A small binder has to make up for the water it displaces, and the site considered here mixes chemistries: exposed aromatic and aliphatic side chains lie among polar groups, charges and loop backbone. The target is a DUF892 family protein from Mucilaginibacter, possibly a single domain of it, and the binder is a 70-residue minibinder. All structures described here, and every gain, loss or lack of change, are computed and not measured.

Target: METSNNISSLRQLLDEDSSRLISGEVQLKKGILEWMTRDTPFLFQSLMHRYLGKIENHICGLEEFCQEEQLLSLKDFNRIMNAFIEDINKKLSGCTSKQVKAACLYEGIREICYYKISAYQSAAAFAAAVGLNKAGQLFYQAVKDEKAIDEELSRMAEHDINLKTLAPLALAK

Starting binder: MKKVYLGKEYMDLILKYAEKYFDSFTPEQQEKYREVKREYEAQGGKGAVLPAELVRDLMEAIVEAERNEQ

Computed backbone of the complex, before any changes:
């Protein structure tokens, strides 16, 4: 079944955005798995393990939605997610210490979380507008998942950055 | 009382970091590591059902040791 290049309804926009979200989640999963091979703090590793579980749930839910609605799946490459991942990897290649690498990852993954929060909020609104209550609940739960991950990343970034930044001051007196 | 299942990947992650910091653990924390490792191996080394408190205590020991390393 062919899709039109035109988007002339909220339902078509939702379909387009859902396909891009599935692709983005798959791309992100691969990125996180690679980042977890690096020398990073345990708390980051533990959080990423939990985040991978959330991402898998998002992918499964989106695939179920696409099958129930007889939508095309995974045809759209997510250029936005790719750009985030490439930017993170480029910065990481220049990082020389474990703590700077962790800070780089915290920063980049938080940006991805905000992107996904915005995208899932829009998808939830579109689903509500077209009467797809089950899909709306899926997207709303994804928003909550991403907010929780971002909040944990924020706490880790503050602790790790503040400890490193303030260590000379603590030693001074 | 409460038990959790942890898959192979998460078990291996926890043990890798516990082993990294083992020498900085208290004797009590070292025993928690040994208990987790024994049970993981006894259950086949492909995942484990473990007491939730034991897993939490070991993970907290890792976090504490990592923070003290600076």
């Amino acid at each position: 079944m062919e899709t039109s290049n035109n988007i002339s309804s909220l339902r078509q926009l939702l379909d387009e955005d859902s396909s891009r979200l599935i692709s983005g989640e798959v791309q992100l999963k691969k990125g996180i798995l690679e980042w977890m091979t690096r020398d990073t703090p345990f708390l980051f590793q533990s959080l990423m393990h939990r985040y991978l579980g959330k991402i898998e749930n998002h992918i499964c839910g989106l695939e179920e939605f696409c099958q129930e609605e007889q939508l095309l799946s995974l045809k759209d490459f997510n250029r936005i997610m790719n750009a985030f991942i490439e930017d993170i990897n480029k910065k990481l290649s220049g990082c020389t210490s474990k703590q700077v690498k962790a800070a780089c990852l915290y920063e980049g993954i938080r940006e991805i979380c905000y992107y996904k929060i915005s995208a899932y909020q829009s998808a939830a609104a579109f689903a509500a507008a077209v009467g797809l209550n089950k899909a709306g609940q899926l997207f709303y739960q994804a928003v909550k998942d991403e907010k929780a991950i971002d909040e944990e990343l924020s706490r880790m970034a503050e602790h790790d950055i503040n400890l490193k930044t303030l260590a000379p001051l603590a030693l001074a007196k | 009382m409460k038990k959790v299942y942890l898959g192979k990947e998460y078990m291996d992650l926890i043990l890798k970091y516990a082993e990294k910091y083992f020498d900085s653990f208290t004797p009590e924390q070292q025993e928690k590591y040994r208990e987790v490792k024994r049970e993981y191996e006894a259950q086949g080394g492909k995942g484990a059902v473990l007491p939730a408190e034991l897993v939490r205590d070991l993970m907290e020991a890792i976090v504490e040791a990592e923070r003290n390393e600076q």

In the starting model, the binder's helix 1 lays Y10 against target S46 and H49, L13 against Q45, I14 against F42, and Y17 against F42 and Q45, while its K20 pairs with target D39. Helix 3 brings M59, I62, V63 and E66 to the target's F42. Each step is made on the best design so far, called the reference, and is compared with it.

## Step 1: V4I

V4I is predicted to be tolerated, with no appreciable change in rank. Position 4 lies on the binder's first strand, where neither valine nor the slightly larger isoleucine makes lasting contact with the target. The starting design remains the reference.

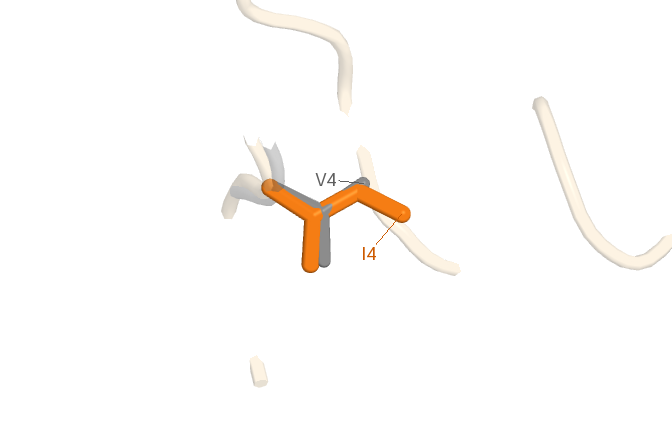
V4I is shown with the old side chain in gray and the new one in orange; target residues, blue in these close-ups, are too distant to be drawn here. Here and below, any dashes link polar atoms that lie close in one sampled model; a bond that most other predictions lack is treated as absent in the text.

## Step 2: E66A

E66A brings a large predicted loss. In the reference, this helix 3 glutamate rests against target P41 and F42, hydrogen-bonds to the F42 backbone and forms a salt bridge with target K98. Alanine is too short for the same packing and has no polar side-chain group, which may be why the variant cannot be placed reliably on the target. E66 stays.

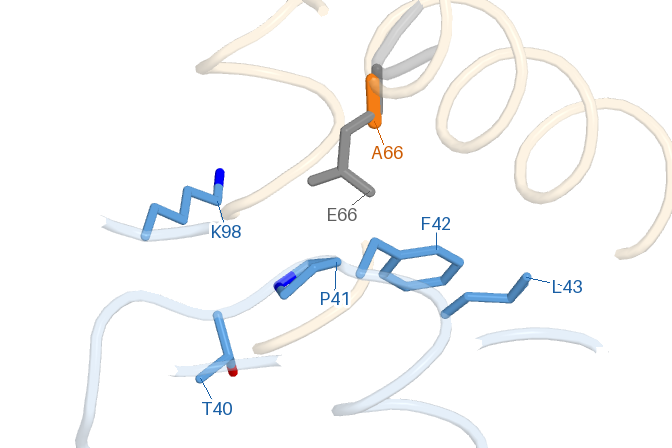
E66A is laid onto the reference pose beside target T40, P41, F42, L43 and K98.

## Step 3: M59L

With M59L, the design ranks about level with the reference. Leucine keeps methionine's contact with target F42 and also reaches L166 and A167. Elsewhere, binder Y10 picks up target L166 and binder L13 picks up F42. These added contacts bring no predicted advantage, and the replacement is not kept.

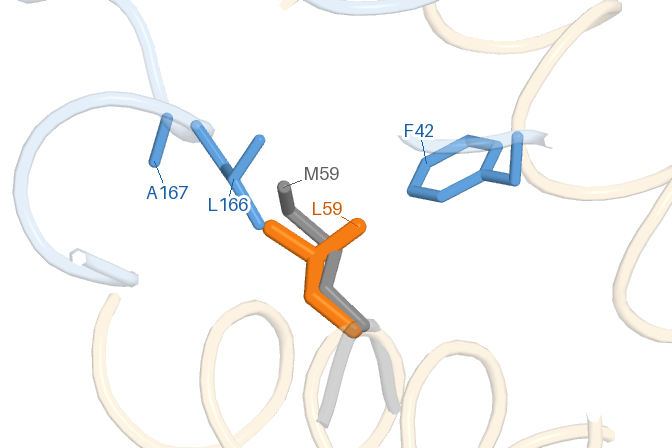
M59L is shown with target F42, L166 and A167.

## Step 4: M59E

M59E comes out ahead in the prediction. Glutamate still lies against target F42, presumably through its methylene groups, which would leave the carboxylate free to face water. The pose shifts: binder R67 gains a salt bridge with target D160, and binder Y17 loses its contact with Q45. Because the residue's own partner is unchanged, the benefit may come from this repositioning. The variant becomes the reference.

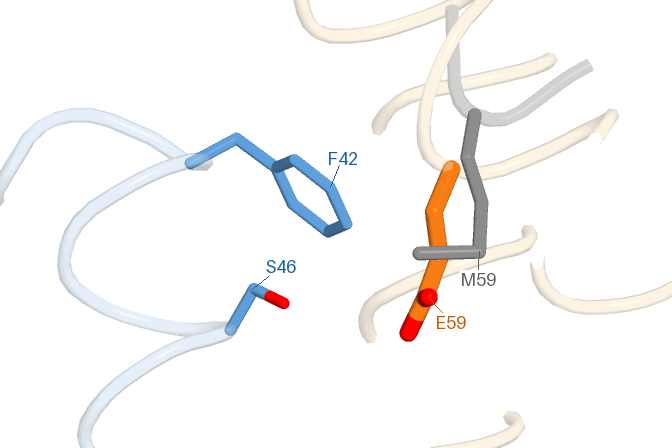
M59E is shown with target F42 and S46.

## Step 5: L6Q/E66R/R67K

L6Q/E66R/R67K ranks far lower, and no dependable model of the complex emerges. In the reference, binder L6, on the first strand, only grazes target H49, and R67 pairs with D160. E66 lies against P41 and F42 and now hydrogen-bonds to the backbone of both F42 and L43. Arginine cannot accept hydrogen bonds as a carboxylate does, so E66R is a plausible cause, although the replacements are not separated. None is kept.

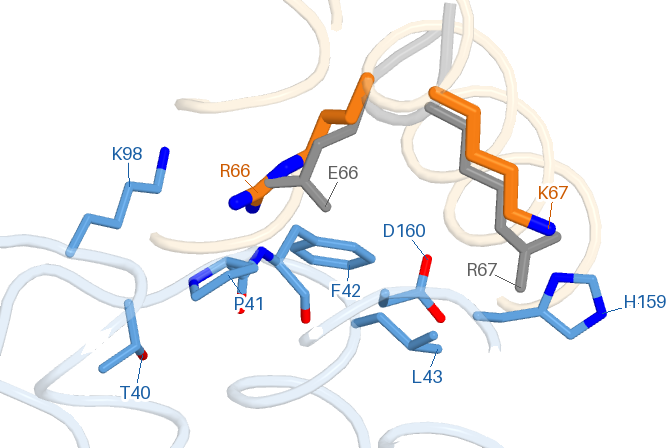
E66R and R67K are laid onto the reference pose with target T40, P41, F42, L43, K98, H159 and D160.

## Step 6: L13E

L13E is predicted to be severely damaging, leaving the binder's position uncertain. The helix 1 leucine sits against target Q45 in the reference. A charged group in its place may be costly to shield from water, or may disturb the nonpolar face of the helix. Leucine is retained.

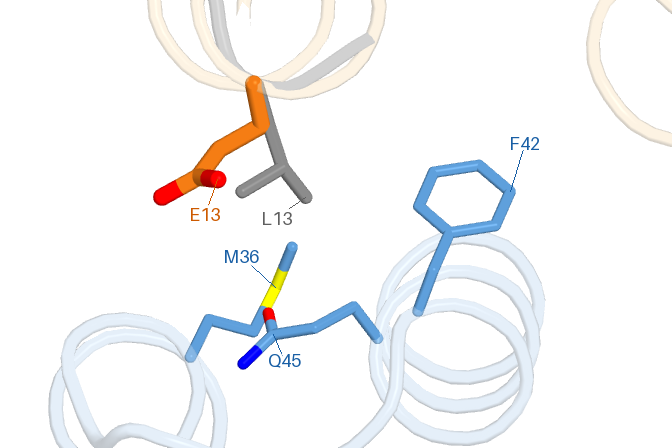
L13E is laid onto the reference pose near target M36, F42 and Q45.

## Step 7: E66M

The modelled interaction gets much weaker with E66M, and no trustworthy pose is found. Methionine has roughly the reach of glutamate and could in principle cover target P41 and F42, but it is a poor substitute in the hydrogen bonds to the F42 and L43 backbone. Length alone therefore seems insufficient, and the reference stands.

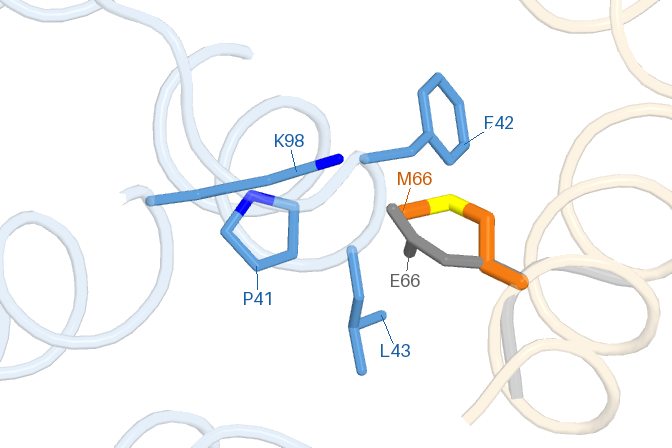
E66M is laid onto the reference pose with target P41, F42, L43 and K98.

## Step 8: I62L

I62L comes out behind in the prediction. Leucine still touches target F42 from helix 3, but the pose shifts, and binder V63 loses F42 while R67 loses its salt bridge with D160. The two isomers differ in where they branch, which suggests that the shape of isoleucine helps seat the helix against the aromatic ring. I62 stays.

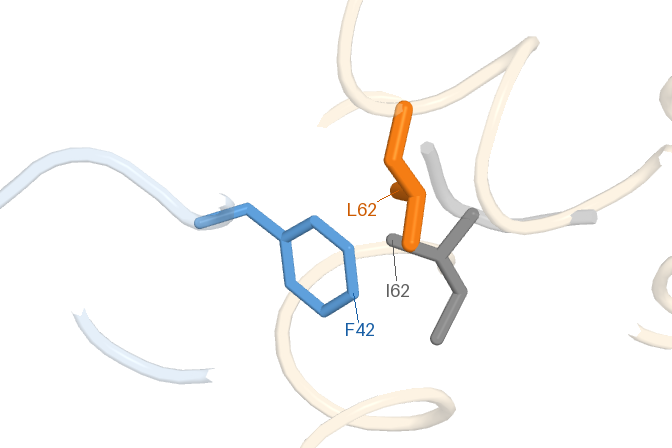
I62L is shown with target F42.

## Step 9: E66L

A large predicted loss follows E66L, with no credible placement of the binder. Leucine offers a nonpolar surface to target P41 and F42, but its side chain cannot hydrogen-bond to the F42 and L43 backbone. Covering those polar groups without a partner is probably unfavorable. The replacement is dropped.

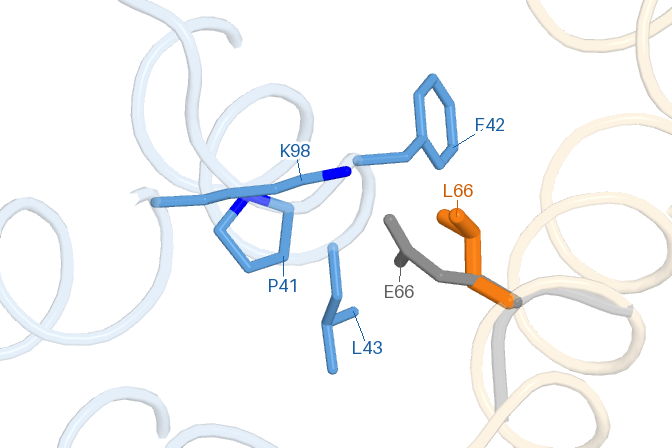
E66L is laid onto the reference pose with target P41, F42, L43 and K98.

## Step 10: Y10F

Y10F ranks lower than the reference. The ring on helix 1 still lies against target S46 and H49, but removing the hydroxyl removes the hydrogen bond to S46. Binder V63 also loses contact with F42. The hydroxyl thus appears to contribute beyond the ring's packing, perhaps by steadying the binder's orientation, and tyrosine is retained.

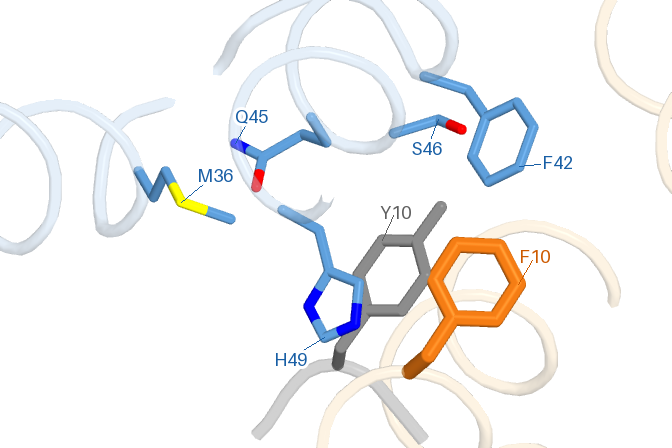
Y10F is shown with target M36, F42, Q45, S46 and H49.

## Step 11: E59I/I62E/R67A

E59I/I62E/R67A falls far behind in the prediction and yields no reliable complex. Binder E59 and I62 both contact target F42 in the reference, and R67 pairs with D160. The variant puts a charge where isoleucine met the ring, introduces a β-branched residue at 59 and removes the salt bridge. Any of these could contribute, and the set is discarded.

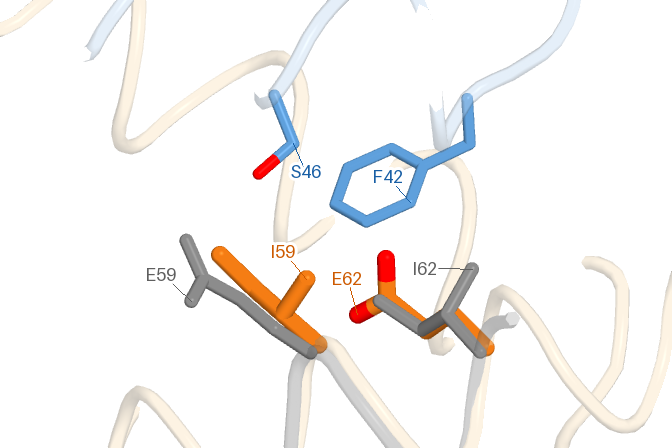
E59I and I62E are laid onto the reference pose with target F42 and S46.

## Step 12: V4I

V4I, now made in the presence of E59, gives a predicted gain. Once again, neither side chain holds a steady contact with the target. Elsewhere, binder Y17 regains target Q45, and R67 exchanges its salt bridge with D160 for contact with H159. The contacts do not clearly explain the gain, though an indirect effect through the binder's own packing is possible. The contrast with step 1 suggests a dependence on background. This variant becomes the reference.

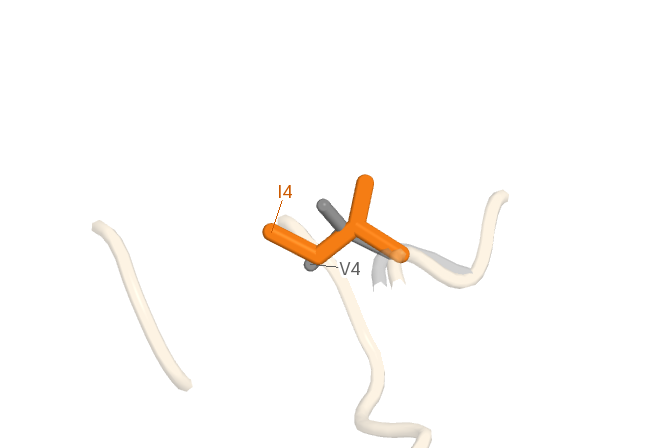
V4I is shown with no target residue close enough to be drawn.

## Step 13: E66L

On the new reference, E66L is predicted to be highly damaging, and the pose is again unresolved. Glutamate here contacts target P41 and F42 and hydrogen-bonds to the F42 backbone. Isoleucine at position 4 evidently does not compensate for its removal, so E66 stays.

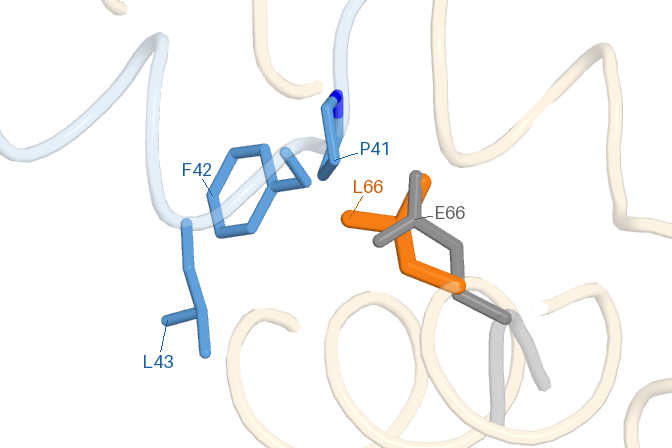
E66L is laid onto the reference pose with target P41, F42 and L43.

## Step 14: E66I

E66I makes the modelled interaction far weaker, with no convincing arrangement of the two chains. Like alanine, methionine and leucine, isoleucine cannot reproduce the carboxylate's hydrogen bond to the target F42 backbone. Losses across such different shapes point to the polar group as the likely requirement. The reference is unchanged.

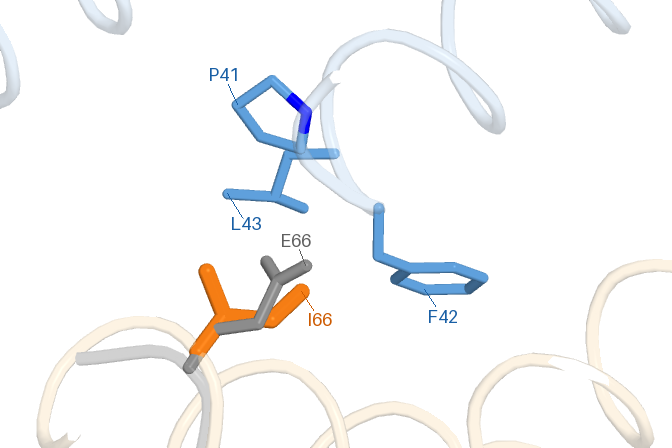
E66I is laid onto the reference pose with target P41, F42 and L43.

## Step 15: E59D

E59D ranks much lower and leaves the binder without a well-defined position. Aspartate keeps the charge but is one methylene shorter. Methionine, leucine and glutamate all offer target F42 more nonpolar surface, whereas aspartate would hold its carboxylate close to the helix and perhaps to the ring. It is also a poorer helix former. Glutamate is retained.

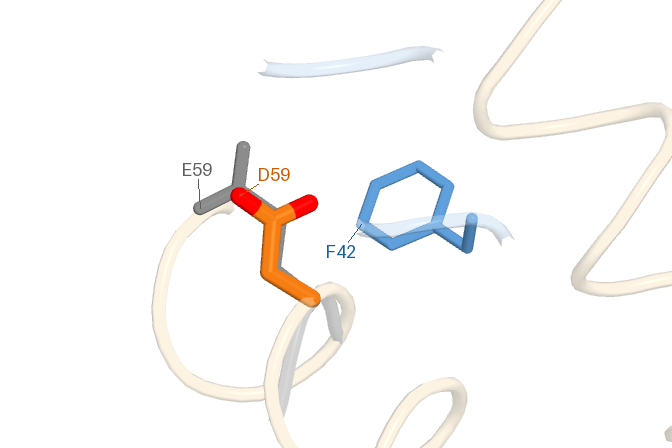
E59D is laid onto the reference pose with target F42.

## Step 16: Y17F/K46N/A52P

Y17F/K46N/A52P is predicted to be advantageous. On helix 1, phenylalanine keeps tyrosine's contacts with target P41, F42 and Q45 but gives up the hydrogen bond to the T40 backbone. Binder position 46, in a loop, has no lasting target contact before or after. On helix 3, proline meets target P168, where alanine had no steady partner.

The pose shifts, bringing binder I4 to target L171 and E59 to L169. Closer engagement of this stretch near the target's C-terminus may account for the gain, but no single replacement can be credited. All three are carried forward.

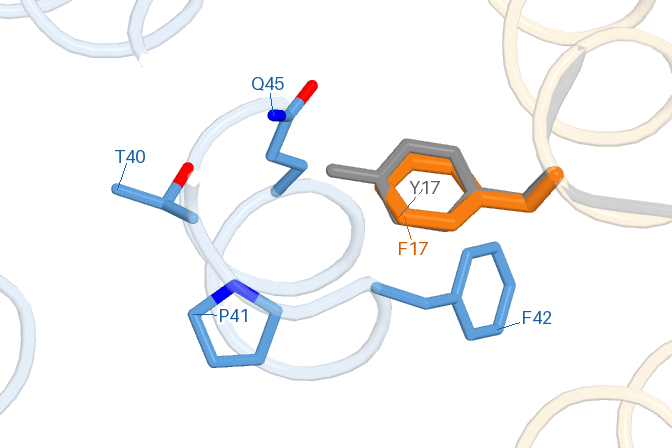
Y17F is shown with target T40, P41, F42 and Q45.

## The final design

The best design overall is that of step 16, which carries V4I/Y17F/K46N/A52P/M59E. It ranks far higher than the start, and its interface is predicted with confidence.

Final binder: MKKIYLGKEYMDLILKFAEKYFDSFTPEQQEKYREVKREYEAQGGNGAVLPPELVRDLEEAIVEAERNEQ

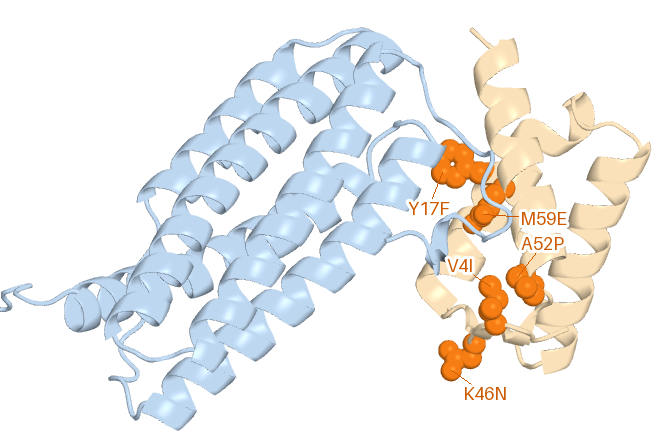
The final complex is shown with the target in pale blue, the binder in pale orange and the side chains that differ from the start as orange spheres.

The predictions favor a binder that surrounds target F42, here with I14, F17, E59, I62, V63 and E66. Position 66 is the most consistently sensitive: glutamate both packs and hydrogen-bonds to the target backbone, and every variant lacking it ranks far lower. Position 62 prefers isoleucine to leucine, and position 59 does best with glutamate, which in the final model also hydrogen-bonds to the backbone of target L169. On helix 1, the models favor tyrosine at 10 for target S46 and leucine at 13 for Q45, while the best design keeps an aromatic ring at 17 without the hydroxyl.

Binder I4, P52 and V55 add nonpolar contact around target P168, although their separate contributions to that final contact are untested. The changes to avoid, according to the predictions, are a nonpolar residue at 66, an acid at 13, a shortened acid at 59 and loss of the hydroxyl at 10.